Researcher: The target is the retrotransposon Copia-like N-terminal domain-containing protein from Marchantia polymorpha: MGLAKMEIERFNGKGDFALWRQRMKAILVQMKISKTIDPEAKHAESITAEDKAEMNELAYSTIGLYLGDKVLREVANEKTAIGVWAKL

The starting antibody Fv, numbered sequentially along each chain, is: VH: QVQLVQSGAEVKKPGASVKVSCKASGYTSTLDQISWVRQAPGQGIEWMGWIFLSPSITNYAQKVQGRVTMTTDRSTSTAYMDLRSLRSDDTAVYYCAREGVERDGDVVTLFSIDVWGQGTTVTVSS VL: DVVMTQSPLSLPVTLGQPASISCRSSQSLVNINGVNYLNWFQQRPGQSPRRLIYKATKLDSGVPDRFSGSGSGTDFTLKISRVEAEDVGFYYCMQDLYLTDTFGGGTKVEIK

Predicted complex (target, then binder):
């Protein structure tokens, strides 16, 4: 039995941030890239630096997709998924 | 606007391998997945697995686990499906399909099949 | 794995008359938000599949409104209110709630 899909409204700075954050993390787990937002994560030794960078880029883009324009502007200087995640 | 163009038809012997390509052109997103399905003559559609174009993260159907490898070429937006140890019941039309992002107002849904490739006929016969 | 069962397997219809196709899943297709992740695809002879309906009831862009979807949980129906000659082909339901998309066995619609 596979993981179930979730739908998330884009976060615009209003509403239940904790629920949004919880659902966003669940999406990253389903995409097999949740380690990109975990500062204590350890990647398998077989994962190359290029693979890690691509996983970060995917997570960064995914998080940004679920942010409204005002929130996107507030995190615009962050260049990593973990940076955006922490600043939120 | 997105088009998926697949490689041409293949005729193979039992025991051989086949590698089908699927090039995405037009607007694409790092969030897109490419799913591979197949349709045997006169039969329904069987899902084989999906892969992200970048990074190459995969999820395979149990029935083909161990015989299939899906890969991507990040520079050309091309996905590949390699099926090994071919048998006559692997004869089918193989399709790639994009699982993309859908928006309904502020609600975002990931991974809905919305674009199909033209199909690649693979015939396995002795 | 989720098993998708369609009926009938073959559906001869008269032009201008309604047609109805049933799809049943072995597991509920309702997610935590109450959304049913059931799709309907049309495959005309010699062509790739085309999505008609998503989320059980929503019509895809460019699909004629004579097509409609209904149902919830494990039982779903695709209806064609007035069958046209161009509607000949195979119809498949597909679940995409779980990340292992599965299709029904298909229903052949043909003009009698």

Modeller: The structures and binding effects here are model predictions, so experiments might show something different.

Researcher: Does light-chain N33E strengthen or weaken the complex with the target?

Modeller: It is predicted to do neither. In CDR-L1, N33 hydrogen-bonds to the backbone of target E7. Glutamate drops that bond and forms a salt bridge with target R23, with no net benefit. The starting design remains the incumbent.

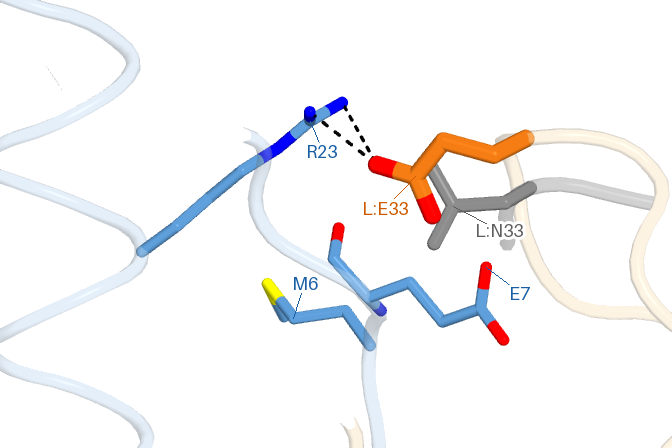
Light-chain N33E near target M6, E7 and R23, with the old side chain gray, the new one orange and target residues blue. Dashes in these pictures mark polar contacts in a single prediction; the text follows the consensus of the predictions, so the two can differ.

Researcher: Tell me whether heavy-chain S112D affects how the binder binds the target.

Modeller: It doesn't appear to in the predictions. This CDR-H3 serine only grazes target K5, whereas aspartate forms a salt bridge with it. K5 already pairs with light-chain D96, so another acid may have little to add. S112 stays.

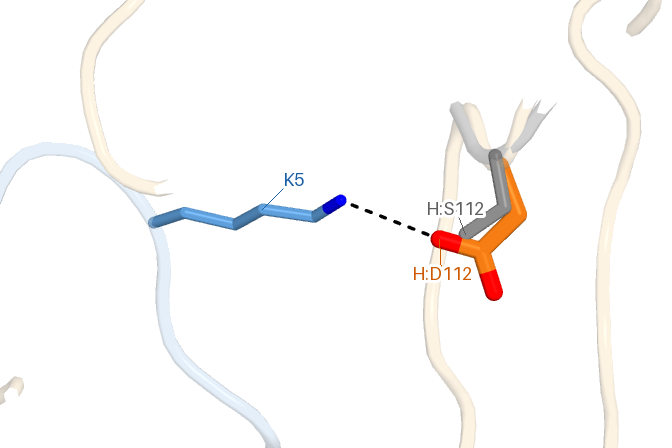
Heavy-chain S112D beside target K5.

Researcher: Does heavy-chain F111L render the binder less effective at binding the target?

Modeller: Yes, it is predicted to be less effective. F111 in CDR-H3 hydrogen-bonds through its backbone to target K5 and rests against target M31. The mutant cannot be placed reliably, so its contacts are unknown. Leucine is hydrophobic too, which suggests that the ring's size or shape matters. F111 stays.

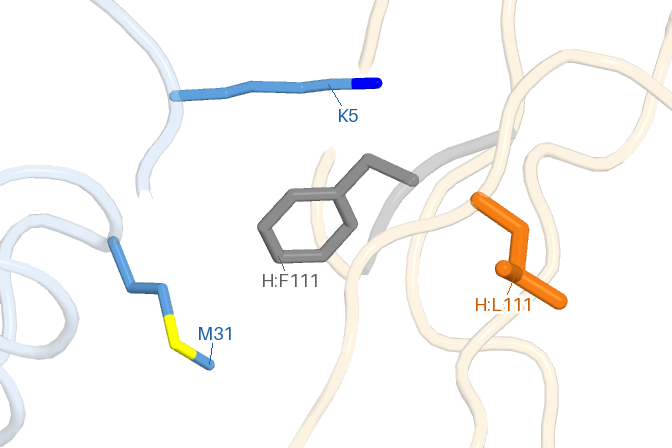
Heavy-chain F111L with target K5 and M31, the mutant overlaid on the incumbent's pose.

Researcher: Is the effect of heavy-chain L31T with heavy-chain L110V on affinity positive, negative, or null?

Modeller: Null as computed, though the mutant's position on the target is uncertain. L31 in CDR-H1 lies against the target's helical L58, T62 and L65, and L110 in CDR-H3 makes a backbone hydrogen bond to target K5. Without dependable new contacts, I can't explain the result. Neither change is kept.

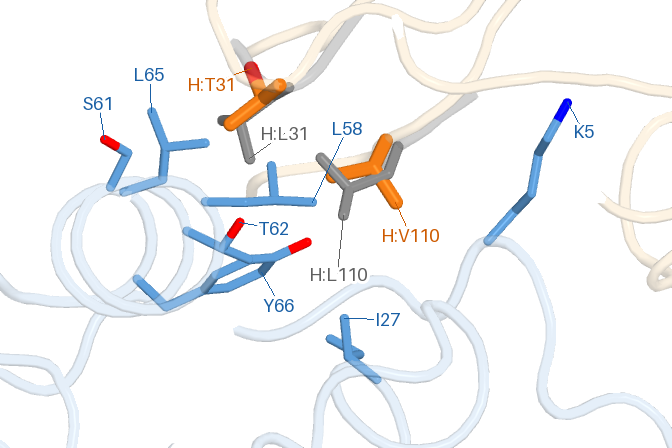
Heavy-chain L31T and L110V among target residues including K5, L58, T62, L65 and Y66.

Researcher: How would binding to the target shift if the binder took on heavy-chain T30I?

Modeller: The prediction is that it would strengthen. T30 in CDR-H1 just brushes target L58 and S61, while isoleucine settles against E57 and L58 on that helix. A nonpolar group probably suits the surface around L58 better than a hydroxyl. The gain comes despite heavy-chain L31 leaving target L65 and heavy-chain V108 losing its backbone bond to target I8. This mutant becomes the incumbent.

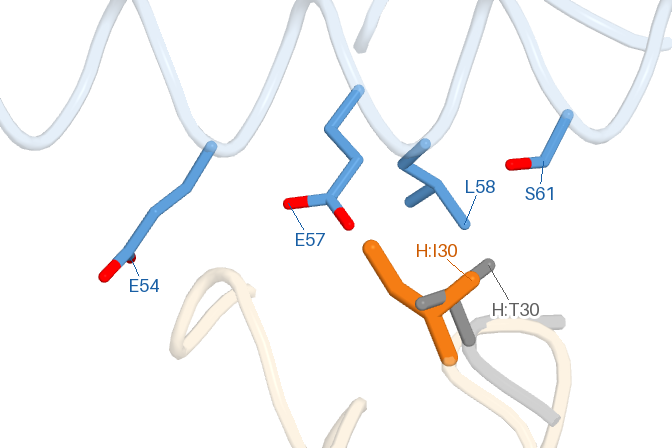
Heavy-chain T30I beside target E54, E57, L58 and S61.

Researcher: What does light-chain N33E do to binding in this background?

Modeller: Nothing notable; predicted binding holds steady. The contact with target E7, including the hydrogen bond, again gives way to a salt bridge with target R23. Heavy-chain L31 also loses touch with target S61. We keep N33.

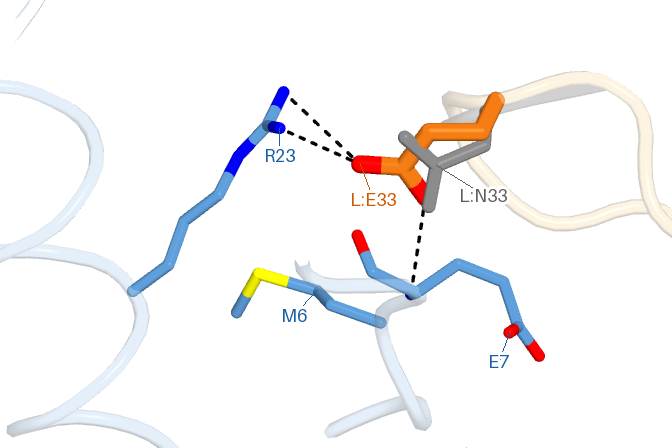
Light-chain N33E with target M6, E7 and R23.

Researcher: Does heavy-chain I30V strengthen or weaken the complex?

Modeller: Neither, by the prediction. The shorter valine gives up isoleucine's fit against target E57 and L58 and only skims L58 and S61, much as threonine does. That hints that being nonpolar matters more here than reach. I30 stays.

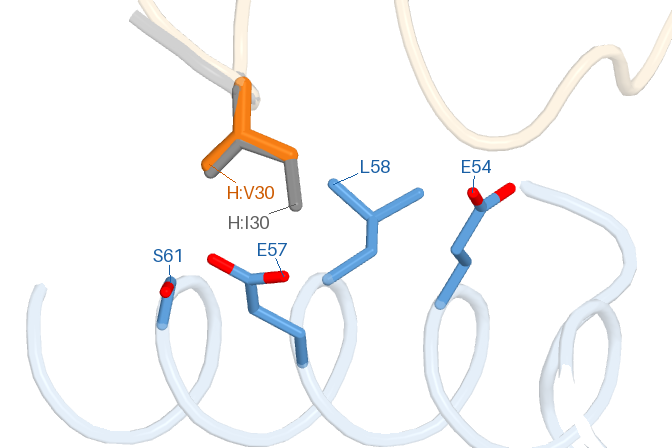
Heavy-chain I30V near target E54, E57, L58 and S61.

Researcher: Tell me whether heavy-chain D106E affects binding.

Modeller: It isn't predicted to. D106 in CDR-H3 holds target R10 with a salt bridge and a backbone-to-backbone hydrogen bond, while sitting near the like-charged target E9. Glutamate preserves both links to R10 and leans against E9. Either acid seems to serve, and D106 remains.

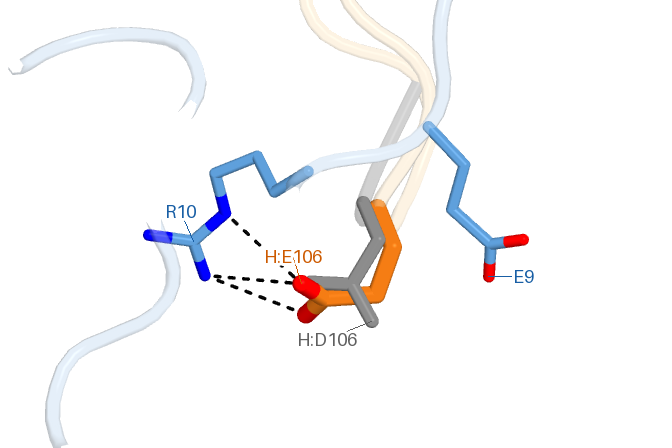
Heavy-chain D106E beside target E9 and R10.

Researcher: Does light-chain Y98K make the binder less effective?

Modeller: No; it is expected to be equally effective. The CDR-L3 tyrosine rests on target A4, whereas lysine makes only glancing contact with target G2 and A4. Meanwhile heavy-chain V108 regains its backbone bond to target I8, and heavy-chain L31 leaves target S61. The ring seems dispensable here, but the change isn't adopted.

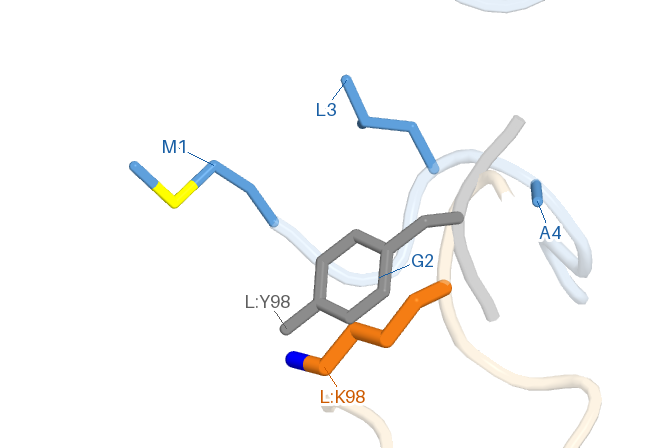
Light-chain Y98K near target M1, G2, L3 and A4.

Researcher: Is the effect of heavy-chain L31V with light-chain D101Y positive, negative, or null?

Modeller: Positive, as modelled. Heavy-chain L31 touches target S61 and T62, while valine also reaches L58 and L65, so the compact side chain may fit the helix better. In CDR-L3, D101 has no lasting target contact, and tyrosine only brushes target K5.

Elsewhere, heavy-chain V108 recovers its bond to target I8, and light-chain Y98 extends onto target G2 and L3. Heavy-chain V101 leaves target L65, and light-chain Y37 loses its hydrogen bond to target E7. Neither change can be credited alone, and both enter the incumbent.

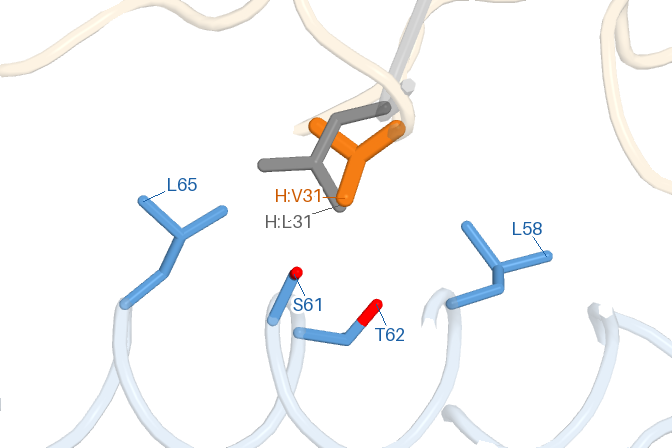
Heavy-chain L31V against target L58, S61, T62 and L65.

Researcher: How would binding shift with light-chain Y37F?

Modeller: Predicted binding would probably not shift. Either ring at this CDR-L1 position lies against target K5. The hydroxyl has no bond to target E7 in the incumbent, which may be why removing it costs nothing. Heavy-chain D106 also comes up against the like-charged target E9. Y37 is retained.

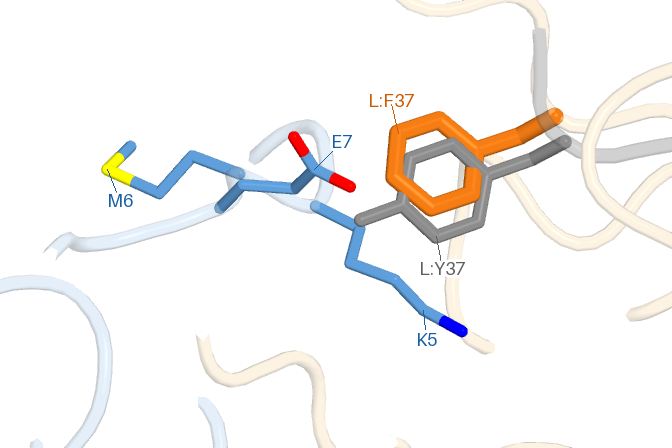
Light-chain Y37F with target K5, M6 and E7.

Researcher: What do light-chain D96S, L97W and L99I together do to binding?

Modeller: They weaken predicted binding. All sit in CDR-L3. D96 has a salt bridge and a backbone hydrogen bond with target K5, which serine hardly reaches. Tryptophan preserves L97's contact with target A4 and its backbone bond to K5. L99 lies against target K5 and Q30, but isoleucine only skims Q30.

Light-chain N31 and N33 also lose their bonds to the target backbone, although light-chain Y37 regains its bond to target E7. A looser hold around K5 is a plausible cause, but no single change can be blamed. All are discarded.

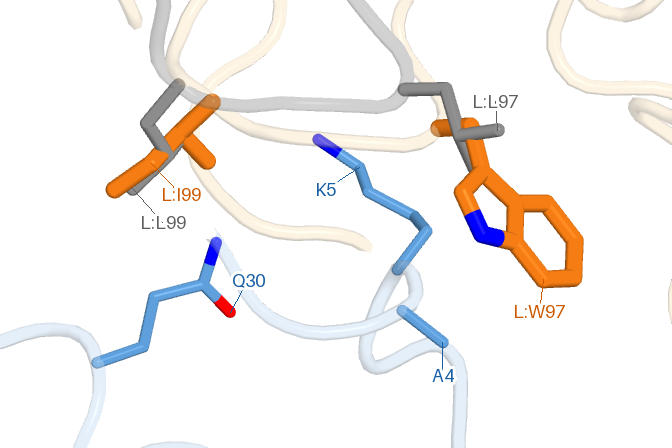
Light-chain L97W and L99I near target A4, K5 and Q30.

Researcher: Does heavy-chain F52D strengthen or weaken the complex?

Modeller: It weakens the modelled complex. F52 in CDR-H2 spans the target's helical M31 and L58, while aspartate loses M31 and scarcely meets L58. A short, charged side chain is probably a poor substitute for a ring on this hydrophobic patch. F52 stays.

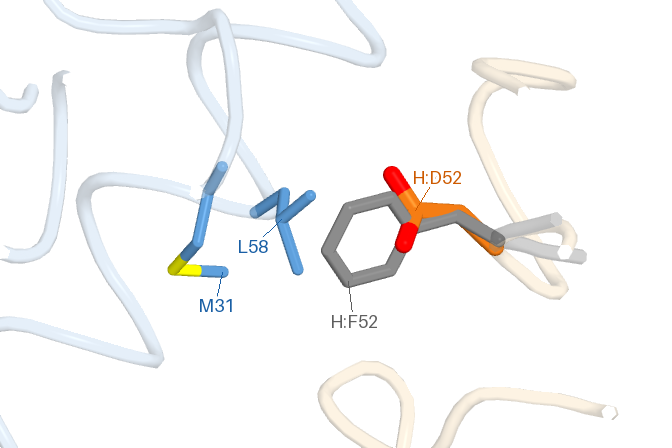
Heavy-chain F52D beside target M31 and L58.

Researcher: Tell me whether heavy-chain P55A affects binding.

Modeller: It seems to: predicted binding improves. P55 in CDR-H2 presses against target E54, M55 and L58, and alanine only lightly touches E54 and L58. Light-chain Y37 recovers its hydrogen bond to target E7. The local contacts don't explain the gain, though removing proline's constraint might let the loop settle. This mutant is now the incumbent.

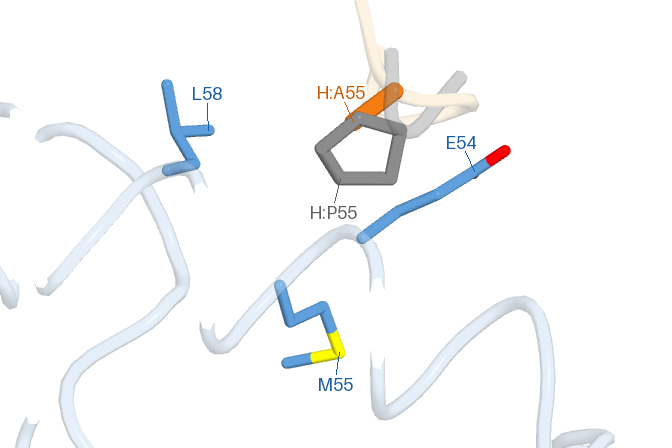
Heavy-chain P55A near target E54, M55 and L58.

Researcher: Do heavy-chain R103E, heavy-chain V107K and light-chain Y37F together render the binder less effective?

Modeller: No, they are predicted to make it more effective. In CDR-H3, R103 sits near the like-charged target R10, and glutamate turns that into a salt bridge. V107 touches target E7, while lysine lies along both E7 and E9, a positive side chain among acids. Light-chain F37 gives up the hydrogen bond to E7 but touches target M6 as well as K5.

Heavy-chain G105 gains a backbone bond to R10. On the other hand, heavy-chain T109 loses its bond to E7, and heavy-chain D104 and D106 approach the target's acids. Since Y37F alone is neutral in an earlier background, better charge matching in CDR-H3 is the likelier cause, though neither heavy-chain change is isolated. All three join the incumbent.

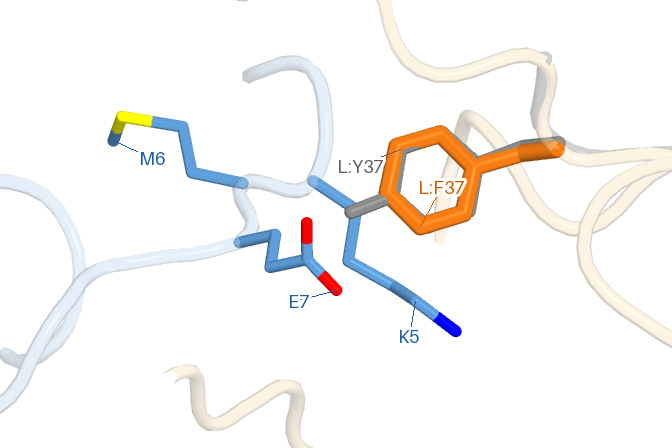
Light-chain Y37F beside target K5, M6 and E7.

Researcher: Is the effect of light-chain N33E on this incumbent positive, negative, or null?

Modeller: The predicted effect is null. Here glutamate retains a hydrogen bond to the backbone of target E7, touches target M6 and forms the salt bridge with target R23, while light-chain V35 loses contact with E7. The bridge brings no advantage in any of these backgrounds, perhaps because water competes for the charges. N33 stays.

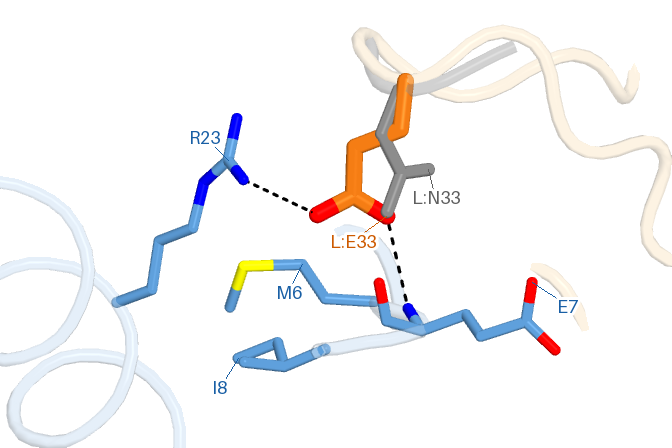
Light-chain N33E among target M6, E7, I8 and R23.

Researcher: Which design is best overall?

Modeller: The incumbent, carrying heavy-chain T30I, L31V, P55A, R103E and V107K with light-chain Y37F and D101Y. Its interface is confidently modelled, and it is predicted to bind far better than the start. Its sequence is: VH: QVQLVQSGAEVKKPGASVKVSCKASGYTSIVDQISWVRQAPGQGIEWMGWIFLSASITNYAQKVQGRVTMTTDRSTSTAYMDLRSLRSDDTAVYYCAREGVEEDGDKVTLFSIDVWGQGTTVTVSS VL: DVVMTQSPLSLPVTLGQPASISCRSSQSLVNINGVNFLNWFQQRPGQSPRRLIYKATKLDSGVPDRFSGSGSGTDFTLKISRVEAEDVGFYYCMQDLYLTYTFGGGTKVEIK

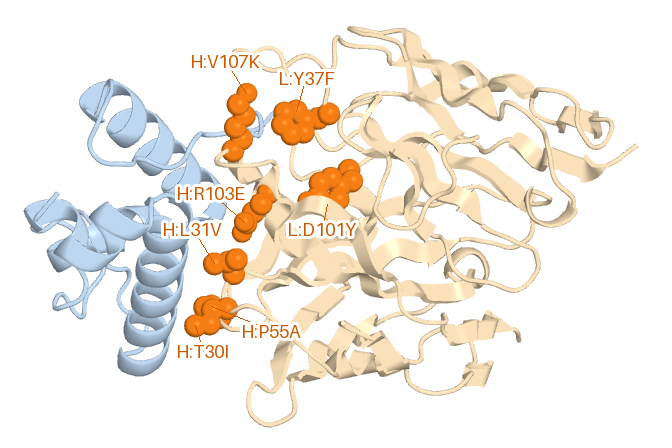
The whole final complex, with the target pale blue, the binder pale orange and the side chains that differ from the start as orange spheres.

Researcher: What does this target want from a binder?

Modeller: The predictions favor a hold on both its N-terminal loop and its helices. Along the loop, they favor backbone hydrogen bonds from CDR-H3 and the light chain, backed by matching charges: light-chain D96 for target K5, acids at heavy-chain 103 and 106 for target R10, and light-chain K55 and perhaps heavy-chain K107 near target E7.

On the helices, they favor isoleucine or valine at heavy-chain 30, probably valine at heavy-chain 31, and alanine over proline at heavy-chain 55, all near target L58. Target M31 is best served by the phenylalanines at heavy-chain 52 and 111.

They argue against putting an acid at heavy-chain 52, shrinking heavy-chain F111, or disrupting the CDR-L3 contacts around target K5. Additional salt bridges to target K5 or R23 bring no predicted gain.